# A minibinder against rap guanine nucleotide exchange factor 4-like

The target is rap guanine nucleotide exchange factor 4-like from Amphibalanus amphitrite, possibly just one domain of it.

Target sequence: MYRMSPIQPWLEALDKRPGERTMTDVQYVAELLRSIATLRDLPHELILDLASCAYLEDLEEGVTLFRQGDRGTNWYAVLSGSVSAFPSRDATDKLRQGVEPSCLWSGATFGESVLTDSPRHLTMVTREPCQLVRIEQRDFRKLWH

Starting binder: MSRRKKYLKILRRMLLAFIAQLIKYMEGHNSEELKEYYKEIIEDFEEKIEELLEELEEEEEEE

The two are predicted to dock like this:
Amino acid sequence: MYRMSPIQPWLEALDKRPGERTMTDVQYVAELLRSIATLRDLPHELILDLASCAYLEDLEEGVTLFRQGDRGTNWYAVLSGSVSAFPSRDATDKLRQGVEPSCLWSGATFGESVLTDSPRHLTMVTREPCQLVRIEQRDFRKLWH
Amino acid sequence: MSRRKKYLKILRRMLLAFIAQLIKYMEGHNSEELKEYYKEIIEDFEEKIEELLEELEEEEEEE
Repeated sequence: MYRMSPIQPWLEALDKRPGERTMTDVQYVAELLRSIATLRDLPHELILDLASCAYLEDLEEGVTLFRQGDRGTNWYAVLSGSVSAFPSRDATDKLRQGVEPSCLWSGATFGESVLTDSPRHLTMVTREPCQLVRIEQRDFRKLWH
Repeated sequence: MSRRKKYLKILRRMLLAFIAQLIKYMEGHNSEELKEYYKEIIEDFEEKIEELLEELEEEEEEE
């Protein structure tokens, strides 16, 4: 069999609801999570725990994921596409006219404010259609307990 | 070693990695106002990391 690039078992596994995943699905999602530098070196049991509860987000261009100052509960990683980071609550803020936002590409993470239980520091908007990993704060907190 | 101590070390490493990303964003801007804003974010996370270090020291003493 020659390799078929468009169908990837880890995306199929991640696209299932967490409760519908088999152990094989969880192992595929864990492999995907290890491709994200921030998660790569986590102990095996922690990666499996995250793989059991992570979600796939399939978003169109121009979606605001959260705004500066919000109290959100989701952490994200970019699988495909790109996301703009704006250092103000309004992406069209006059104070930022002519200033390009930071661009986050595949492998980048954002939303770390949930790890410190802090308000969002940046406004995040998709630049193009994106696939993201989403992990909820409560699922990170379960690793502590 | 305690399970909580392992998690605090991992959390610290994740926050340090994110600080490295924020530094790249800050250095990508020419505006001093924007650089100062990123610097404030970095300092907030650094303070949280200091709190984690204190918790790790307490866990080691309770061992």

All structures and binding effects here are model predictions, so experiments might show something different.

## The middle and end of the first helix

In the first round, our model estimates that F18Y boosts binding. Binder residue 18 lies against target Glu112 with either ring. The added hydroxyl may suit this charged neighbor, although no new hydrogen bond appears. The variant becomes the parent, the best design so far and the one to be mutated next.

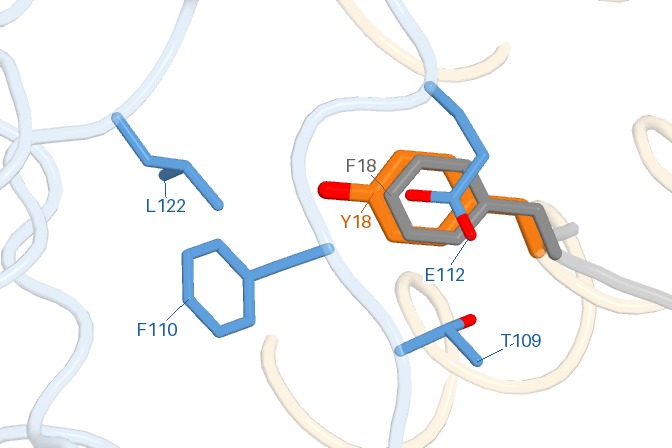
F18Y near target Thr109, Phe110, Glu112 and Leu122, with the old side chain in gray, the new one in orange and target residues in blue. Only one of the repeated predictions is pictured each time, with dashes for its possible hydrogen bonds; the text follows the consensus of the predictions, so the two can differ.

Next, R4I, Y25K and F45L are examined together, and predicted binding is diminished. Binder residue 4 leaves target Trp144, and Lys25 keeps target Ser102 but gives up Leu104 and Leu122. On the second helix, Leu45 only grazes target Thr116 and His121, where phenylalanine also reached Glu112 and Ser113. Any of these losses could be responsible, and the parent stays.

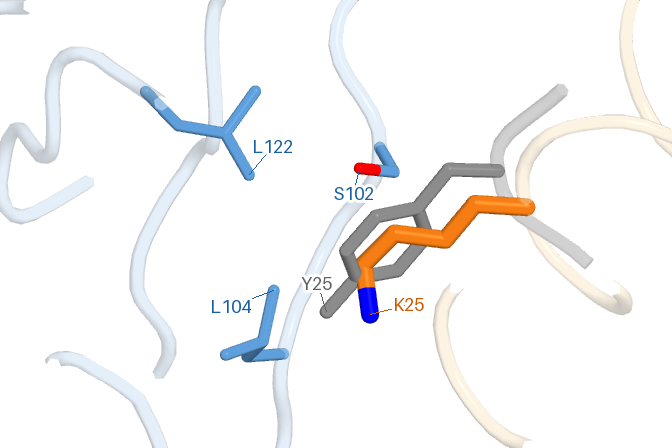
Y25K beside target Ser102, Leu104 and Leu122.

The Y25E variant is predicted to bind more strongly than the parent. Glu25 keeps only Leu104 of the tyrosine's target partners, but farther back along the helix the binder's Ile10, Met14 and Ala17 gain target Leu46, Leu42 and Thr38, respectively. Perhaps the helix seats better, though the contacts do not say why glutamate would encourage that. Y25E is carried forward.

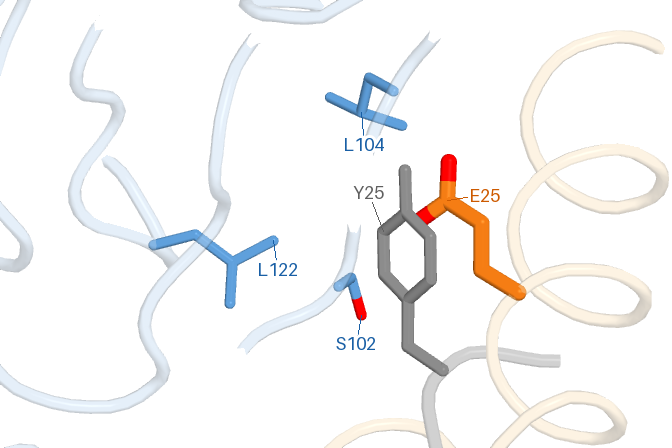
Y25E with target Ser102, Leu104 and Leu122.

For Q21M, the computed verdict is strongly destabilizing for binding. The binder's Gln21 rests on target Ala108 and hydrogen-bonds to the backbone of Thr109. Methionine cannot replace that bond and finds no lasting contact. The pose shifts, undoing the previous round's gains, and a new salt bridge from binder Arg3 to target Asp49 does not compensate. The glutamine probably holds the helix in register, and it stays.

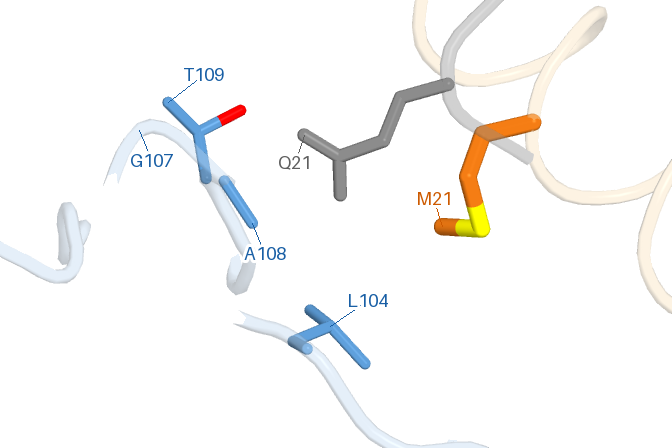
Q21M next to target Leu104, Gly107, Ala108 and Thr109.

## The faces toward target Leu115 and Trp144

Our model estimates that L15N with Y38Q sharply diminishes binding. In the parent, Leu15 covers target Leu115 and Thr116, while Tyr38 hydrogen-bonds to target Ser102. The variant cannot be placed reliably, so there are no new contacts to read. Asparagine is a poor partner for leucine, and glutamine may fall short of the serine, but the effects cannot be separated. Both mutations are dropped.

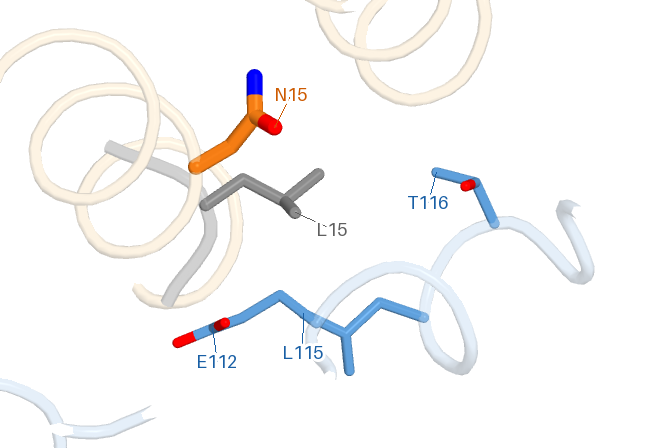
L15N at the site of target Glu112, Leu115 and Thr116.

Here Y7K, L15F and E54I are examined, and predicted binding is enhanced. The binder's Lys7 stays against target Trp144, which now also meets binder Lys6 and Leu11. Phe15 inherits the leucine's place on target Leu115 and Thr116, while the binder's Phe45 loses target Ser113 and Thr116. Binder residue 54 has no stable contact before or after. Better enclosure of the tryptophan is a plausible explanation, though this round cannot assign credit. All three mutations enter the parent.

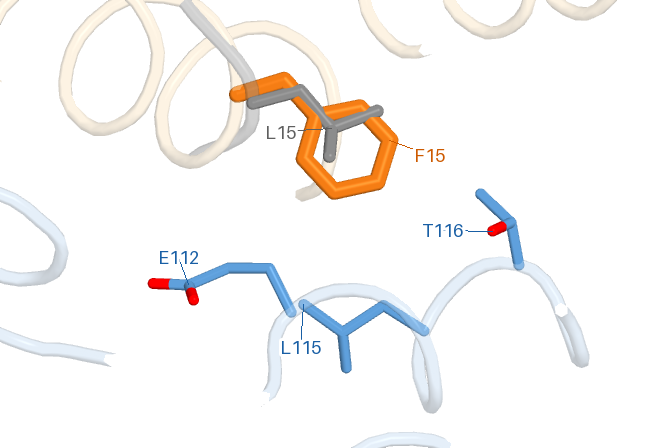
L15F facing target Glu112, Leu115 and Thr116.

The variant with I10T and Y37V is expected to bind more weakly than the parent. The binder's Ile10 sits among target Leu42, Leu46, Leu143 and Trp144, whereas the smaller, more polar threonine reaches only Leu42 and Pro43. Val37 still touches target Pro87, His121 and Leu122 but loses the tyrosine's hydrogen bond to the His121 backbone. Either the underfilled pocket or the missing bond could matter, and neither mutation is kept.

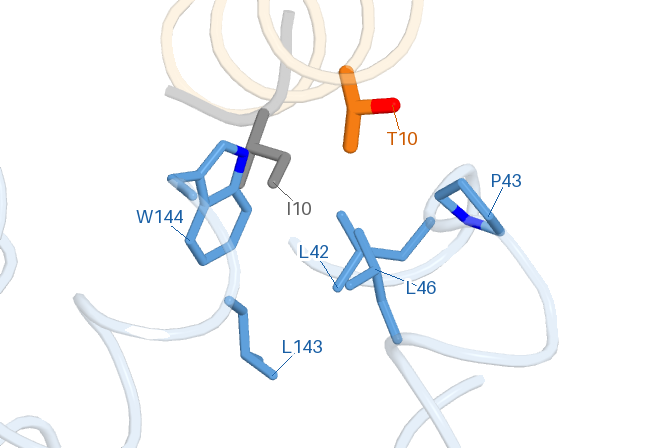
I10T among target Leu42, Pro43, Leu46, Leu143 and Trp144.

F15D and H29S together come out as strongly destabilizing in the prediction. Asp15 leaves target Leu115 and hardly reaches Thr116, replacing a hydrophobic ring with a negative charge near target Glu112. In the binder's connecting loop, Ser29 loses the histidine's hydrogen bond to target Ser102. The parent is retained. Both polar replacements at binder position 15 have accompanied large predicted losses, which suggests a preference for hydrophobic residues, although neither came alone.

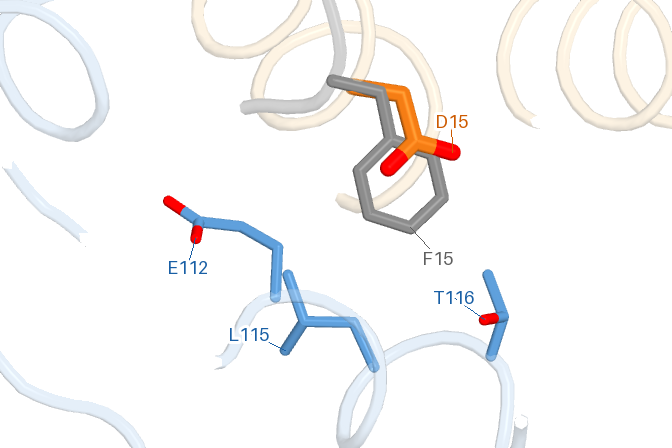
F15D near target Glu112, Leu115 and Thr116.

Our model estimates that R3K with L11A greatly reduces binding. The binder's Lys3 loses the arginine's contact with target His145. Ala11 still touches target Trp144 but no longer spans across to Leu115, and neighboring binder residues lose contacts too, including Ile10 with target Leu143. A gap in the hydrophobic face is a reasonable suspect, though the alanine is not tested alone. The parent stands.

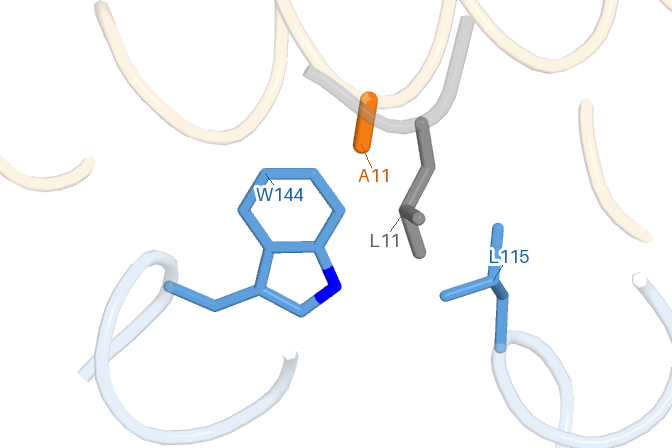
L11A with target Leu115 and Trp144.

## Around target Asp41 and Leu42

This round examines R13W, Q21H and F45N, and predicted binding is greatly diminished. The model finds no dependable placement for the variant. In the parent, Arg13 lies along target Asp41 and Leu42, Gln21 bonds to the target's Thr109 backbone, and Phe45 meets target Glu112 and His121. Losing the glutamine fits the Q21M result, but the bulky tryptophan or the missing phenyl ring could also contribute. None is carried forward.

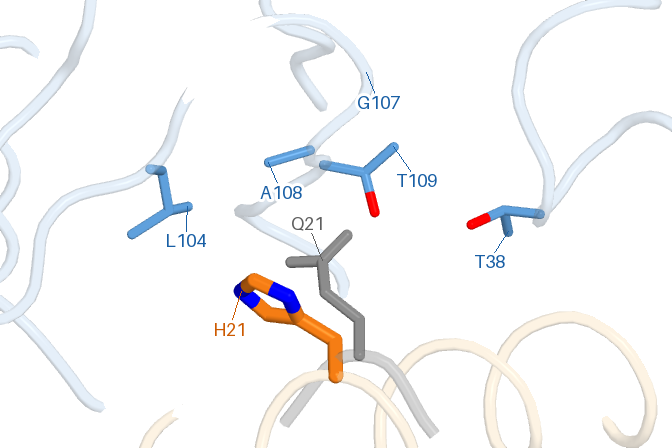
Q21H beside target Thr38, Leu104, Gly107, Ala108 and Thr109.

With L11I and R13I, modelled binding is stronger than the parent's. Both binder positions keep their partners, Ile11 against target Leu115 and Trp144, and Ile13 against target Asp41 and Leu42. The gains appear nearby, where binder Met14 reaches target Trp75, Phe15 meets target Glu112, and Phe45 recovers target Ser113. The altered side-chain shapes may let the whole face fit more closely. This becomes the parent.

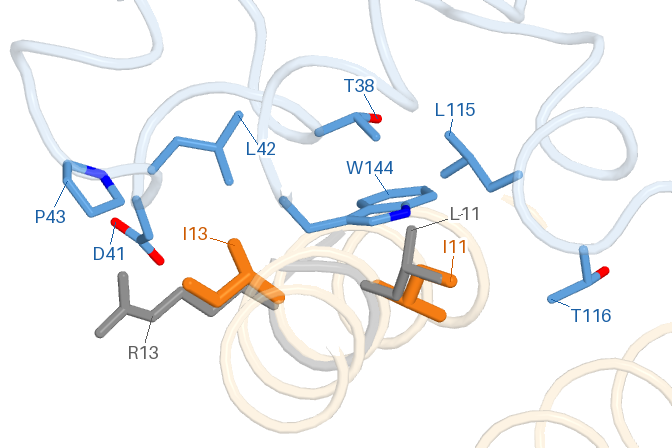
L11I and R13I with target Thr38, Asp41, Leu42, Pro43, Leu115, Thr116 and Trp144.

For I11L, I13M and Y37R, the predicted effect on binding is destabilizing. The binder's Leu11 keeps the same partners, but Met13 loses target Leu42, and the recently gained Met14 and Phe15 contacts disappear. Arg37 hydrogen-bonds to the backbone of target Pro87 and His121 while giving up the tyrosine's bond to Gln68. A new salt bridge joins binder Glu33 to target Lys94, yet the polar gains apparently do not offset the losses. The parent is unchanged.

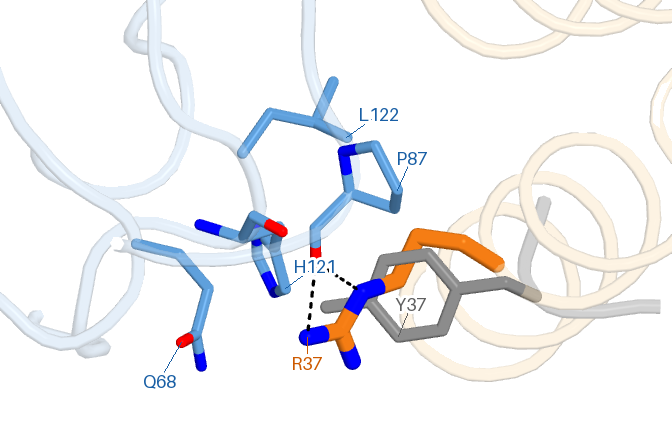
Y37R among target Gln68, Pro87, His121 and Leu122.

## The two ends of the interface

Our model estimates that R3I with L34W leaves binding about the same. The binder's Ile3 touches target Trp144 and His145, as arginine did. At the opposite end, Trp34 trades target Val99 for a broad patch that includes Ala85, Phe86, Pro101, Ser102 and Leu122, keeps Pro87, and hydrogen-bonds to the Glu100 backbone. Meanwhile binder Ser31 loses target Val99, and Tyr37 loses its bond to the target's His121 backbone. Gains and losses may cancel, and the parent is kept.

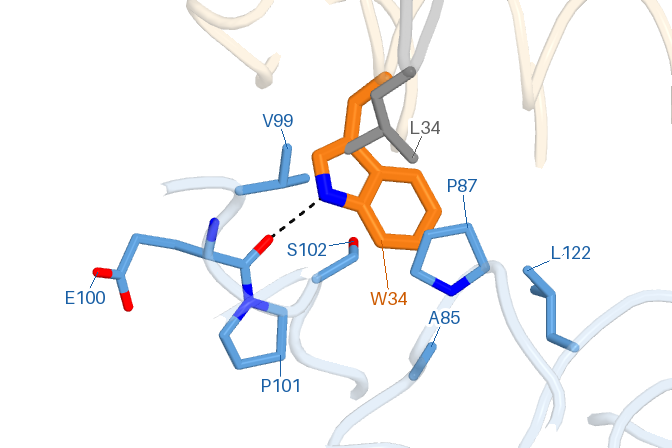
L34W with target Ala85, Pro87, Val99, Glu100, Pro101, Ser102 and Leu122.

Now L34F is examined alone, and predicted binding is diminished. The binder's Phe34 covers much of the same patch as tryptophan but cannot donate its hydrogen bond. Binder His29 loses its bond to target Ser102, and Ser31 again leaves target Val99. A large ring here seems to disturb the binder's loop, a cost tryptophan may have partly repaid. Leu34 stays.

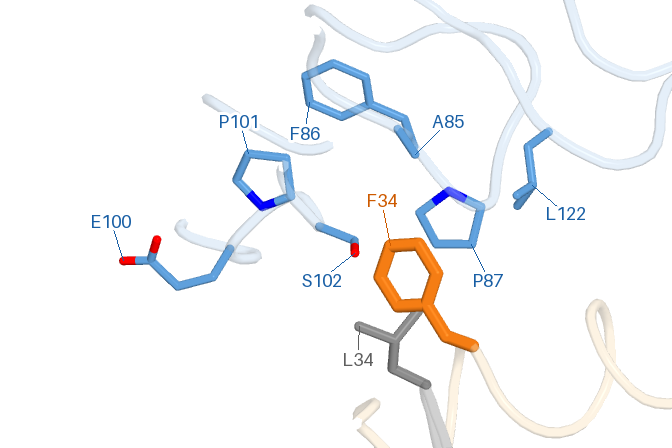
L34F near target Ala85, Phe86, Pro87, Glu100, Pro101, Ser102 and Leu122.

The R3P variant is predicted to bind on a par with the parent. The binder's Pro3 only brushes target Trp144 and His145, so the arginine's contacts there appear dispensable, and proline is often tolerated at the start of a helix. This also points to L11A as the likelier cause of the loss seen with R3K. The parent keeps Arg3.

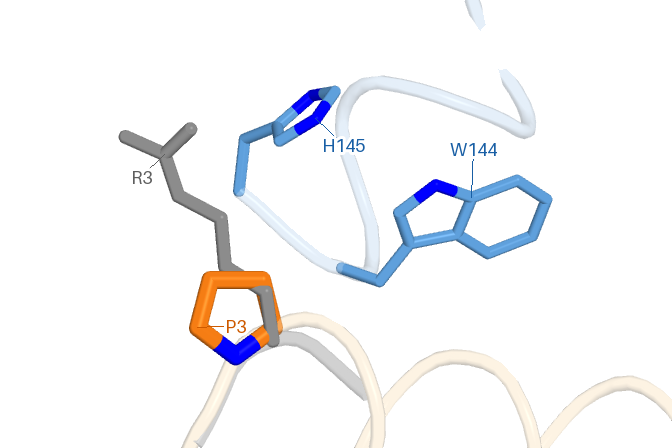
R3P next to target Trp144 and His145.

I11P with E33P is computed to be strongly destabilizing for binding. The binder adopts a different pose, in which Pro11 retains target Trp144 but not Leu115, and Pro33 meets target Pro87 in place of the glutamate's salt bridge to Arg96. Proline in mid-helix breaks backbone hydrogen bonding, so position 11 is a natural suspect, though both mutations may contribute. Neither is kept.

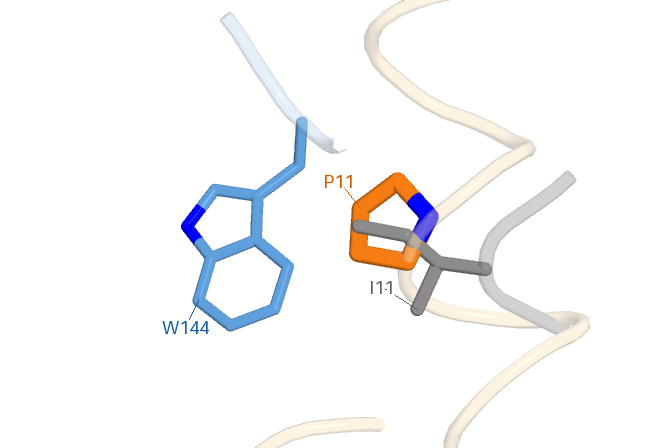
I11P beside target Trp144, with the old binder laid onto the new pose.

Our model estimates that E33I makes little difference to binding. Binder residue 33 exchanges its salt bridge with target Arg96 for hydrophobic contact with Val99, and binder His29 moves its hydrogen bond from target Ser102 to the Pro101 backbone. The salt bridge thus looks replaceable, as solvent-exposed ones often are. Glu33 remains in the parent.

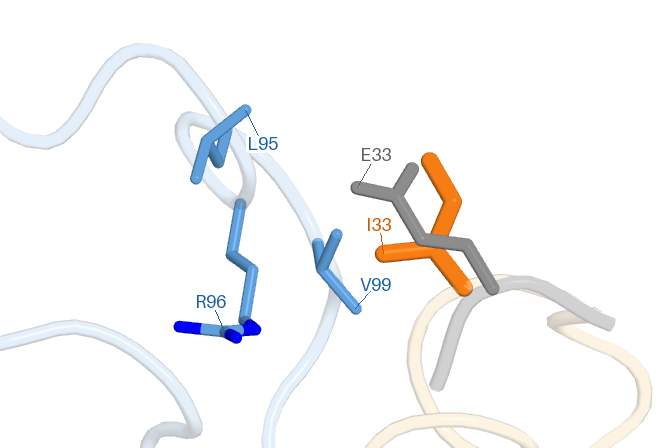
E33I with target Leu95, Arg96 and Val99.

## The flanks of the first helix

Here the reversion I13R is examined, and predicted binding is essentially unaffected. The binder's Arg13 stays against target Leu42 and hydrogen-bonds to the Asp41 backbone, while Met14 loses target Trp75. Since the variant still carries Ile11, the earlier gain from L11I and R13I probably came mostly from L11I. The parent keeps Ile13.

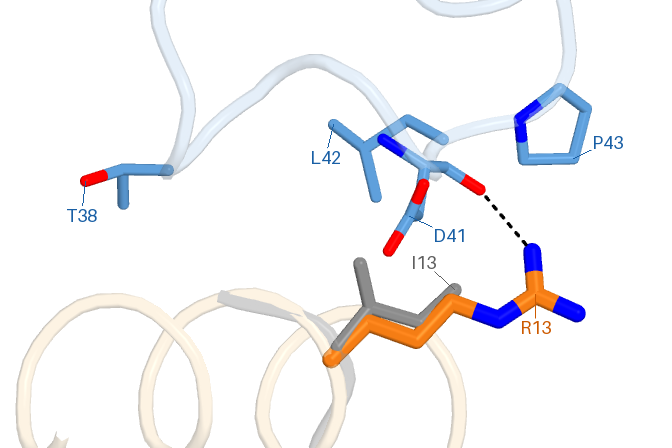
I13R near target Thr38, Asp41, Leu42 and Pro43.

The K7Y variant, also a reversion, is expected to bind more weakly than the parent. The binder's Tyr7 lies against target Trp144 and adds a hydrogen bond to the Leu115 backbone, but Ile11 loses target Trp144 and Phe45 loses target Ser113. The ring may crowd Ile11 away from the tryptophan, where the slimmer lysine leaves room. Lys7 stays, and the result supports Y7K as a contributor to the earlier triple mutant's gain.

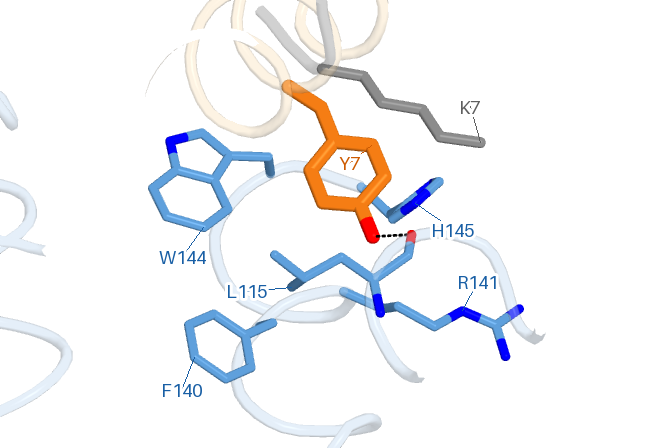
K7Y among target Leu115, Phe140, Arg141, Trp144 and His145.

## What the target wants from a binder

The best design carries Y7K, L11I, R13I, L15F, F18Y, Y25E and E54I. It is predicted to bind far better than the starting binder, with a confidently modelled interface.

Final binder: MSRRKKKLKIIRIMFLAYIAQLIKEMEGHNSEELKEYYKEIIEDFEEKIEELLIELEEEEEEE

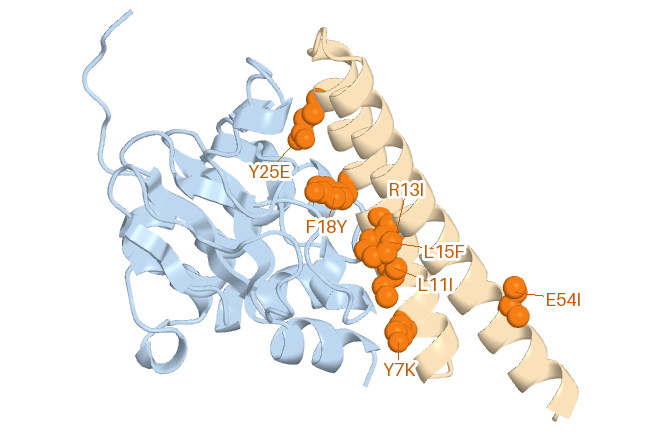
The whole final complex, with the target in pale blue, the binder in pale orange and the side chains that differ from the start as orange spheres.

The predictions favor a continuous hydrophobic face on the binder's first helix. Ile10 fills the space among target Leu42, Leu46, Leu143 and Trp144, Ile11 spans target Leu115 and Trp144, and Phe15 covers target Leu115 and Thr116. Met14, never mutated, lies at the center of this face. Along its edge, the binder does better with lysine than tyrosine at 7, tyrosine than phenylalanine at 18, and glutamate than tyrosine at 25. Gln21, bonded to the target's Thr109 backbone, is the clearest polar anchor.

On the binder's second helix, the predictions favor leucine over phenylalanine at 34. They also support keeping Tyr37 and Tyr38 for their hydrogen bonds and Phe45 against target Glu112 and His121, although those three were only changed alongside other mutations. Binder positions 3, 13 and 33 tolerate quite different side chains.

The changes to avoid, by these predictions, are small or polar residues in the hydrophobic face, proline in mid-helix, and loss of Gln21. A larger side chain that gains contacts of its own is no improvement if its neighbors lose their fit.